# Shaping an antibody against a helix-turn-helix regulator

Our target was a helix-turn-helix transcriptional regulator from Roseobacteraceae.

Target: MQSATTAPAVPAHHSFARLPAAIDQSGLSRSTIYDLVQRGLFPPPIKAGPKLALWVRSEISAWCAAQIAGKSEDEIKALIVSLVEARKDAA

Starting antibody Fv, numbered sequentially along its heavy (H:) and light (L:) chains, whose prefixes distinguish its residues from the target's: VH: QVQLVESGAEVKKPGSSVKVSCKASGGFFSTDLYSWVRQAPGQGPEWMGGIPLIDDIPKYAPKFQGRVTITADDFAGTVYMELSSLRSEDTAMYYCAKSDPFTNRGAMDVWGKGTTVTVSS VL: QSVLTQPPSVSAAPGQKVTISCSGSSSNIGEYYVSWYQQLPGTAPKLLIYDNNKRPSGIPDRFSGSKSGTSATLGITGLQTGDEADYYCGTLDRNELFEVVFGGGTKLTVL

Every structure and binding verdict here came from computation rather than experiment.

## 1. Around Tyr34 and Arg30

We began with tyrosine in place of H:Pro52, lysine for H:Ile57, serine for H:Pro101 and glutamate for L:Phe98. The isoleucine had rested against Arg30, the others against Tyr34, and H:Pro101 also against Gln38.

The prediction was a loss in affinity. The tyrosine and serine hydrogen-bonded to Gln38, but neither charged newcomer found a steady partner. Lost nonpolar contact may have outweighed the new bonds.

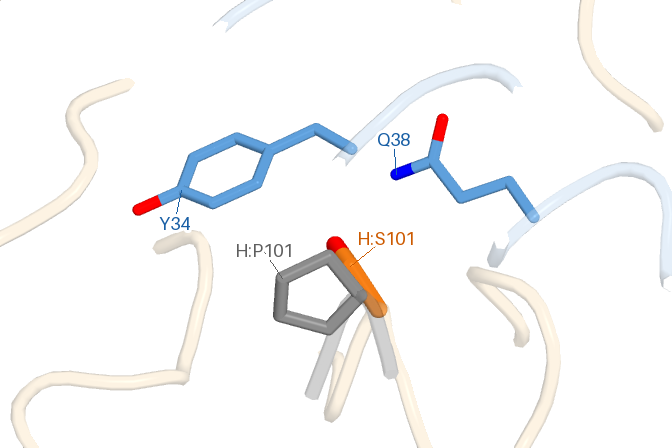
Serine in place of H:Pro101 near Tyr34 and Gln38, with the old side chain gray, the new orange and the target blue. Here and below, any dashes link polar atoms that lie close in one sampled model; the text follows the consensus of the predictions, so the two can differ.

## 2. H:Phe102 and L:Tyr32

Next came tyrosine in place of H:Phe102, leucine for H:Arg105, glutamine for L:Glu31 and phenylalanine for L:Tyr32. H:Phe102 had nestled among Tyr34, Val37, Pro45 and Trp55, and H:Arg105 against Gln38. L:Glu31 had grazed Arg39, while L:Tyr32 hydrogen-bonded to Asp35.

The modelled interface was far worse than that of the incumbent, our best design so far, and no reliable pose emerged. Adding a hydroxyl to a greasy site and removing one beside Asp35 were both plausible causes.

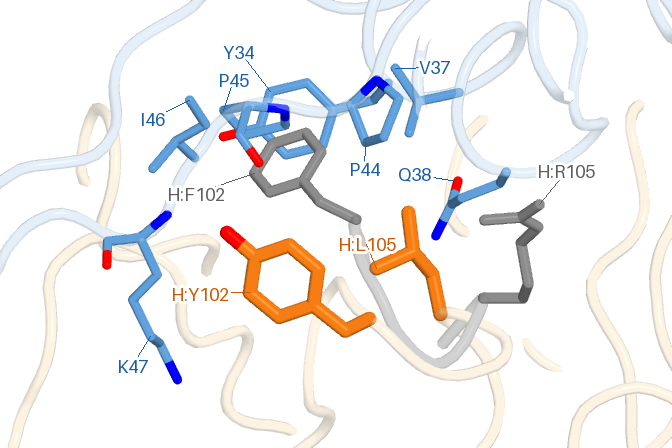
Tyrosine for H:Phe102 and leucine for H:Arg105, overlaid on the earlier pose near Tyr34, Val37, Gln38 and Pro45.

## 3. Across the heavy loops

This candidate had glutamate in place of both H:Ser30 and H:Asp55, valine for H:Ile57 and tyrosine for H:Asp100. The serine had hydrogen-bonded to the backbone of Pro50 and Leu52. H:Asp55 and H:Ile57 had met Arg30, and H:Asp100 had formed a salt bridge with Lys47.

Our model estimated sharply diminished binding and could not place the antibody with confidence. Removing the charge opposite Lys47 may have contributed.

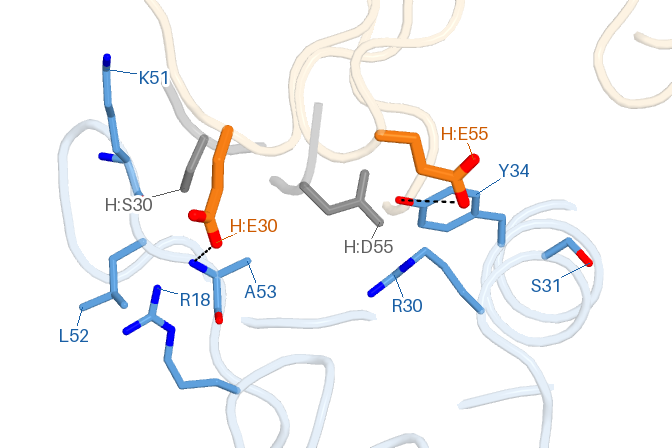
Glutamate for H:Ser30 and H:Asp55, with Arg30, Lys51 and Leu52.

## 4. Around Lys47 and Gln38

We tried phenylalanine in place of H:Thr31, glutamate for H:Asp32, glycine for H:Pro101 and valine for H:Gly106. The first two had bonded to Lys47, the proline had touched Tyr34 and Gln38, and the glycine had brushed Gln38.

The predicted effect was much weaker binding. Without a trustworthy pose, we could only suspect disruption of the polar cluster around Lys47.

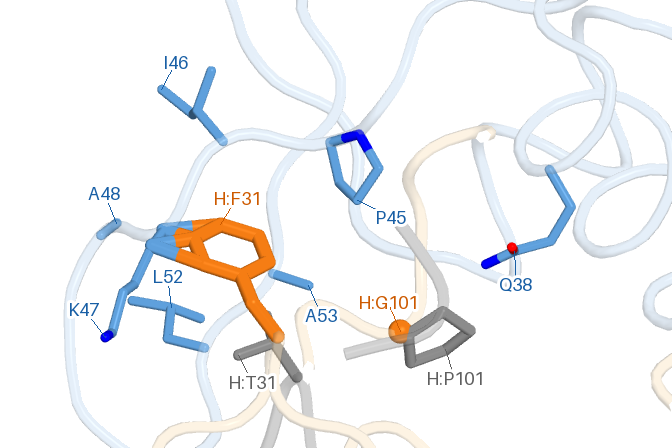
Phenylalanine for H:Thr31 and glycine for H:Pro101, with Gln38, Lys47 and Ala53.

## 5. Beside Trp55

Here we had tyrosine in place of H:Ile54, which had touched Leu19 and Trp55, and glutamine for H:Phe102, the ring among Tyr34, Val37, Pro45 and Trp55.

Predicted affinity fell. The tyrosine lay against Tyr34 and Ala53, while the glutamine hydrogen-bonded to Pro45's backbone. Neither retained contact with Trp55, so a hydrophobic patch had probably lost its cover.

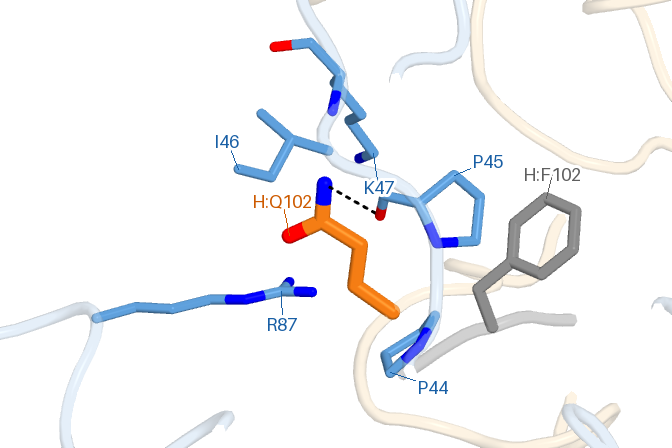
Glutamine for H:Phe102 near Pro45 and Ile46, with the old binder overlaid on the new pose.

## 6. Facing Arg30 and Arg39

Then came lysine in place of H:Asp55, aspartate for L:Glu31 and glycine for L:Phe98. These had respectively salt-bridged Arg30, skimmed Arg39 and leaned on Tyr34.

The interface was predicted to be about equal to the incumbent's, which we kept. The lysine faced Arg30's like charge and the glycine lost Tyr34, while the aspartate paired with Arg39, though near Glu73. Either gains offset losses, or these contacts mattered little.

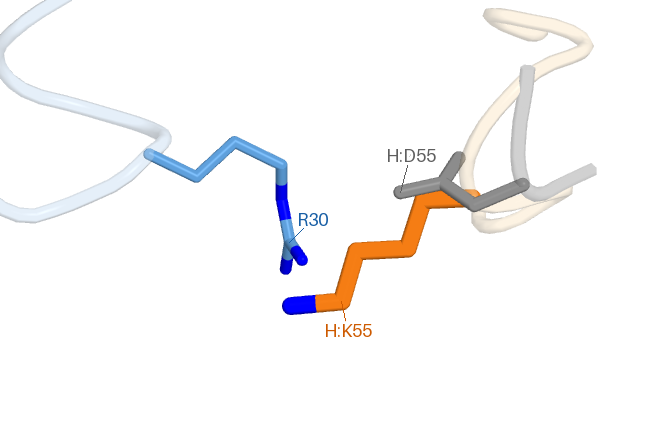
Lysine for H:Asp55 beside Arg30, with the old binder overlaid on the new pose.

## 7. The second heavy loop

This candidate carried methionine in place of H:Ile54, the neighbor of Leu19 and Trp55, and glycine for H:Asp56, which had no lasting contact.

Our model estimated that the pair boosted binding, making this the incumbent. Methionine kept only Leu19, and glycine held nothing. Elsewhere, H:Arg105 gained a hydrogen bond to Val37's backbone and H:Ile57 left Arg30. The contacts did not clearly explain the gain.

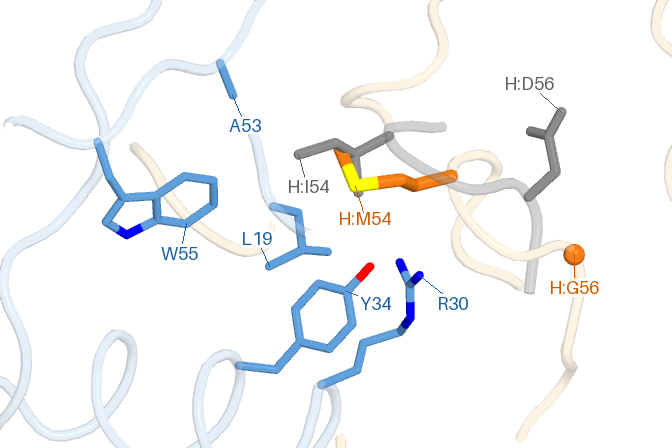
Methionine for H:Ile54 and glycine for H:Asp56, with Leu19, Arg30 and Trp55.

## 8. The first and third heavy loops

We next had tyrosine in place of H:Phe29, phenylalanine for H:Ser30, methionine for H:Pro101 and proline for H:Asn104. The first three had met Pro50, Lys51's backbone and Tyr34, respectively; the asparagine had no steady partner.

Binding was predicted to grow stronger, and all four substitutions went forward. H:Tyr29 kept Pro50, while H:Phe30 bonded backbone to backbone with Pro50 and lay against Lys51. H:Met101 touched Tyr34 and offered Gln38 a backbone hydrogen bond. H:Pro104 held nothing, but neighboring H:Thr103 gained Pro44 and Lys47, suggesting a better-seated loop.

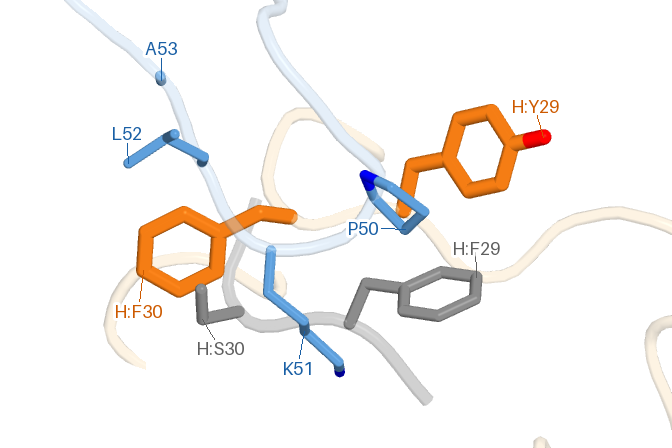
Phenylalanine for H:Ser30 and tyrosine for H:Phe29, with Pro50 and Lys51.

## 9. Two heavy-chain phenylalanines

Now we had leucine in place of H:Phe28, which had only grazed Lys51, and tryptophan for H:Phe102 in the hydrophobic patch.

The computed result was a loss in affinity. Leucine stayed marginal, while tryptophan kept the old partners and added Ile33. The larger ring may have fitted less comfortably, but the contacts alone gave no explanation.

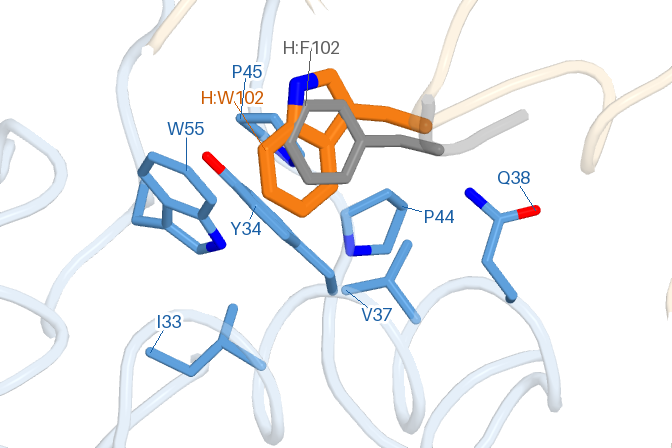
Tryptophan for H:Phe102 among Ile33, Tyr34, Val37, Pro45 and Trp55.

## 10. The light-chain tyrosines

This candidate had tryptophan in place of L:Tyr32 and histidine for L:Tyr33. The former had hydrogen-bonded to Asp35 and lain along Gln38 and Arg39; the latter had touched Arg39 and Gly40.

The predicted interface fell far below the incumbent's, with no dependable pose. As in candidate 2, the hydroxyl facing Asp35 was gone, a possible shared cause.

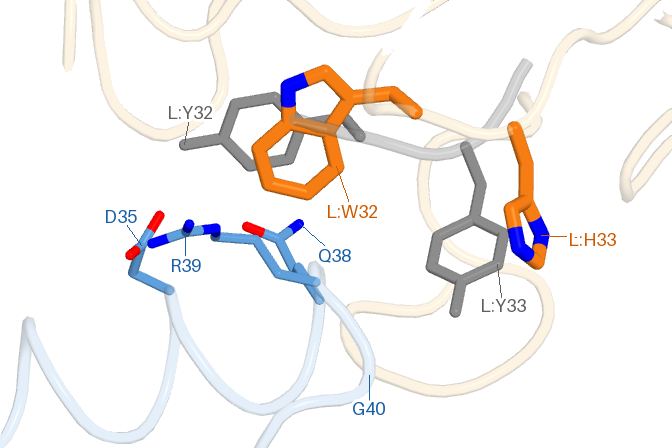
Tryptophan for L:Tyr32 and histidine for L:Tyr33, with Asp35, Gln38, Arg39 and Gly40.

## 11. Around Asp35 and Gln38

We tried tyrosine in place of H:Gly106, whose backbone had bonded to Gln38, and arginine for L:Tyr32, Asp35's partner.

Our model estimated greatly diminished binding. Arginine salt-bridged Asp35, and tyrosine touched Gln38 without the backbone bond. H:Thr103 lost Pro44 and L:Phe98 lost Tyr34. Perhaps added bulk displaced the loops, or charge could not replace L:Tyr32's shape.

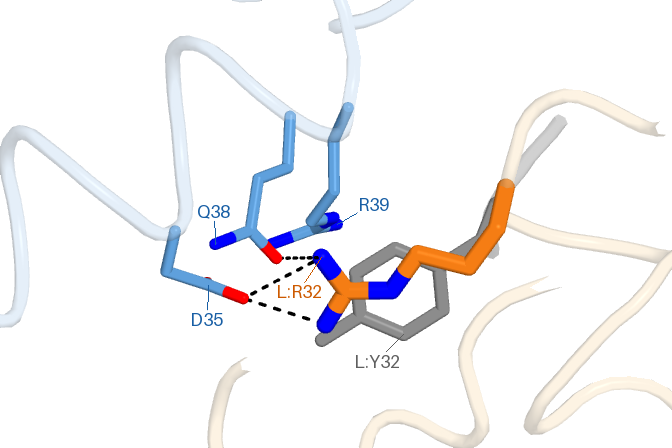
Arginine for L:Tyr32 beside Asp35, Gln38 and Arg39.

## 12. Across both chains

Next came glycine in place of both H:Phe30 and H:Asp100, tryptophan for H:Phe102 and arginine for L:Leu97. H:Phe30 had met Pro50 and Lys51, H:Asp100 had bonded to Lys47 and Gln38, and H:Phe102 had occupied the hydrophobic patch. The leucine had touched Ser31, Tyr34 and Asp35.

Modelled binding became far weaker, and no convincing pose remained. Tryptophan had allowed a pose in candidate 9, so the other substitutions probably contributed.

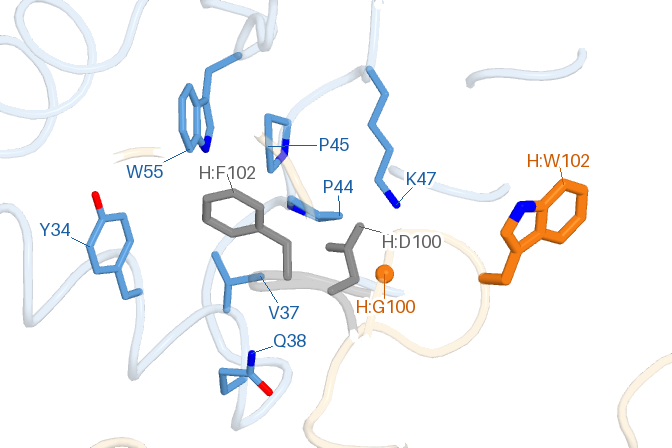
Tryptophan for H:Phe102 and glycine for H:Asp100, overlaid on the earlier pose near Tyr34, Lys47 and Trp55.

## 13. Around Pro50 and Gln38

Here we had phenylalanine back in place of H:Tyr29, alanine for H:Phe30 and tyrosine for L:Leu92. The heavy-chain pair had met Pro50 and Lys51, and the leucine Gln38.

Predicted affinity rose, and this became the incumbent. All three positions kept their partners, and H:Phe28 gained a backbone hydrogen bond to Lys51, although H:Gly106 lost its bond to Gln38. Position H:30 apparently worked through its backbone and needed no large ring.

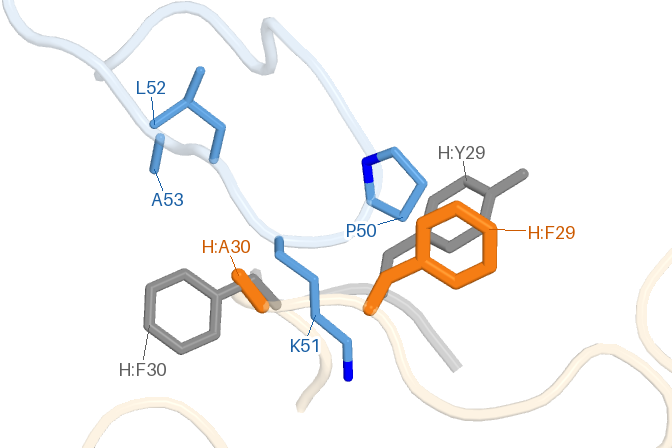
Alanine for H:Phe30 and phenylalanine for H:Tyr29, with Pro50 and Lys51.

## 14. Both third loops

This candidate carried glutamate in place of H:Asp100, methionine for H:Thr103, histidine for L:Tyr92 and phenylalanine for L:Leu97. The heavy-chain pair had bonded to Lys47, with the threonine also touching Pro44. The tyrosine had met Gln38, and the leucine Ser31, Tyr34 and Asp35.

The modelled interface was far poorer than the incumbent's. Glutamate kept the salt bridge and histidine hydrogen-bonded to Gln38. However, methionine lost the Lys47 bond, and both L:Phe97 and L:Phe98 lost Tyr34, plausibly loosening the grip on that helix.

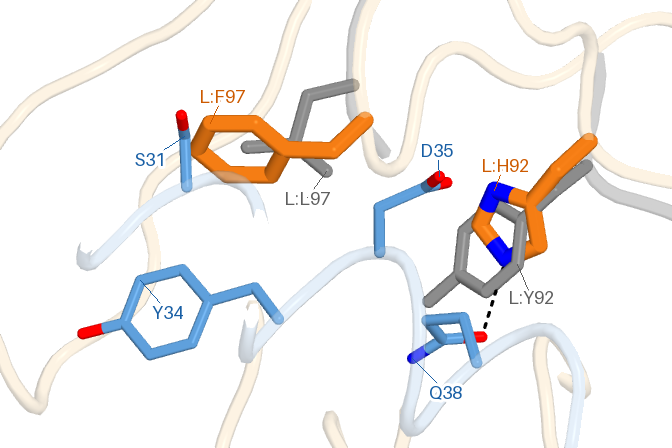
Phenylalanine for L:Leu97 and histidine for L:Tyr92, with Ser31, Tyr34, Asp35 and Gln38.

## 15. The first heavy and third light loops

We tried arginine in place of H:Phe28, aspartate for H:Thr31, methionine for L:Leu97 and tyrosine for L:Phe98. H:Phe28's backbone had bonded to Lys51, and the threonine had brushed Lys47 and Ala53. Both light-chain residues had touched Tyr34, the leucine also reaching Ser31 and Asp35, the phenylalanine Gln38.

Our model estimated a steep drop in binding. Aspartate salt-bridged Lys47, but arginine found no steady partner, and the light-chain pair retained only Tyr34. The new bridge apparently could not repay those losses.

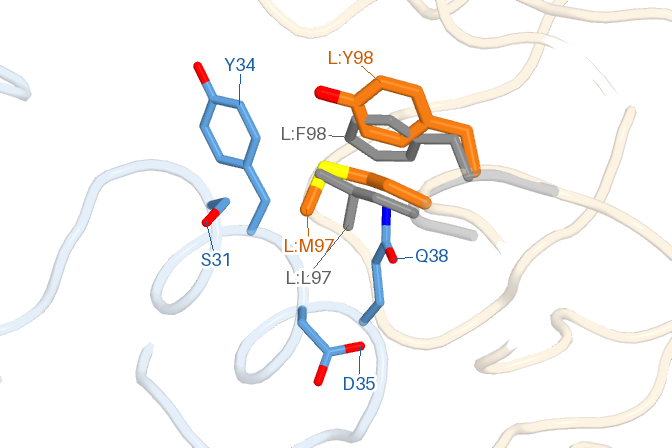
Methionine for L:Leu97 and tyrosine for L:Phe98, with Ser31, Tyr34, Asp35 and Gln38.

## What the predictions favored

Candidate 13 was our best, with a confidently modelled interface and far better predicted binding than the start. It carried H:Ala30, H:Met54, H:Gly56, H:Met101, H:Pro104 and L:Tyr92.

Final sequence: VH: QVQLVESGAEVKKPGSSVKVSCKASGGFFATDLYSWVRQAPGQGPEWMGGIPLMDGIPKYAPKFQGRVTITADDFAGTVYMELSSLRSEDTAMYYCAKSDMFTPRGAMDVWGKGTTVTVSS VL: QSVLTQPPSVSAAPGQKVTISCSGSSSNIGEYYVSWYQQLPGTAPKLLIYDNNKRPSGIPDRFSGSKSGTSATLGITGLQTGDEADYYCGTYDRNELFEVVFGGGTKLTVL

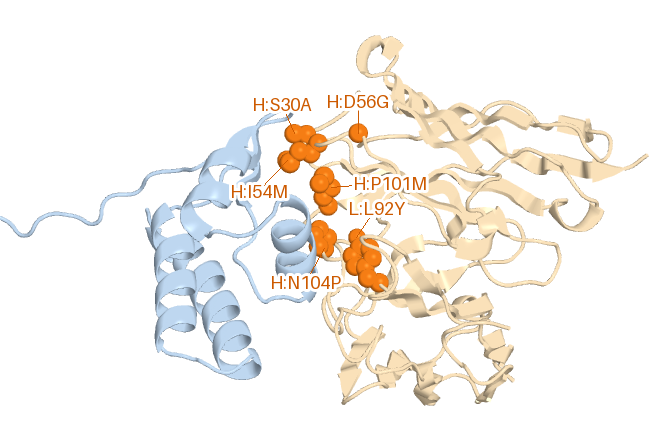
The final complex, target pale blue and binder pale orange, with side chains that differ from the start as orange spheres.

Because substitutions always came in groups, our lessons remained inferences. The predictions favored phenylalanine at H:102 among Tyr34, Val37, Pro45 and Trp55, tyrosine at L:32 to bond with Asp35, and leucine at L:97 across Ser31, Tyr34 and Asp35. They also favored aspartate at H:100 opposite Lys47. Every candidate that altered any of these four fared worse.

Around that core, the best model paired H:Asp74 with Lys51 and L:Glu31 with Arg39. It used backbone hydrogen bonds from H:Phe28 and H:Ala30 to Lys51 and Pro50, and from H:Met101 and H:Thr103 to Gln38 and Lys47. The predictions argued against polar or larger replacements at H:102, bulk at H:106, and trading snug packing for an extra salt bridge.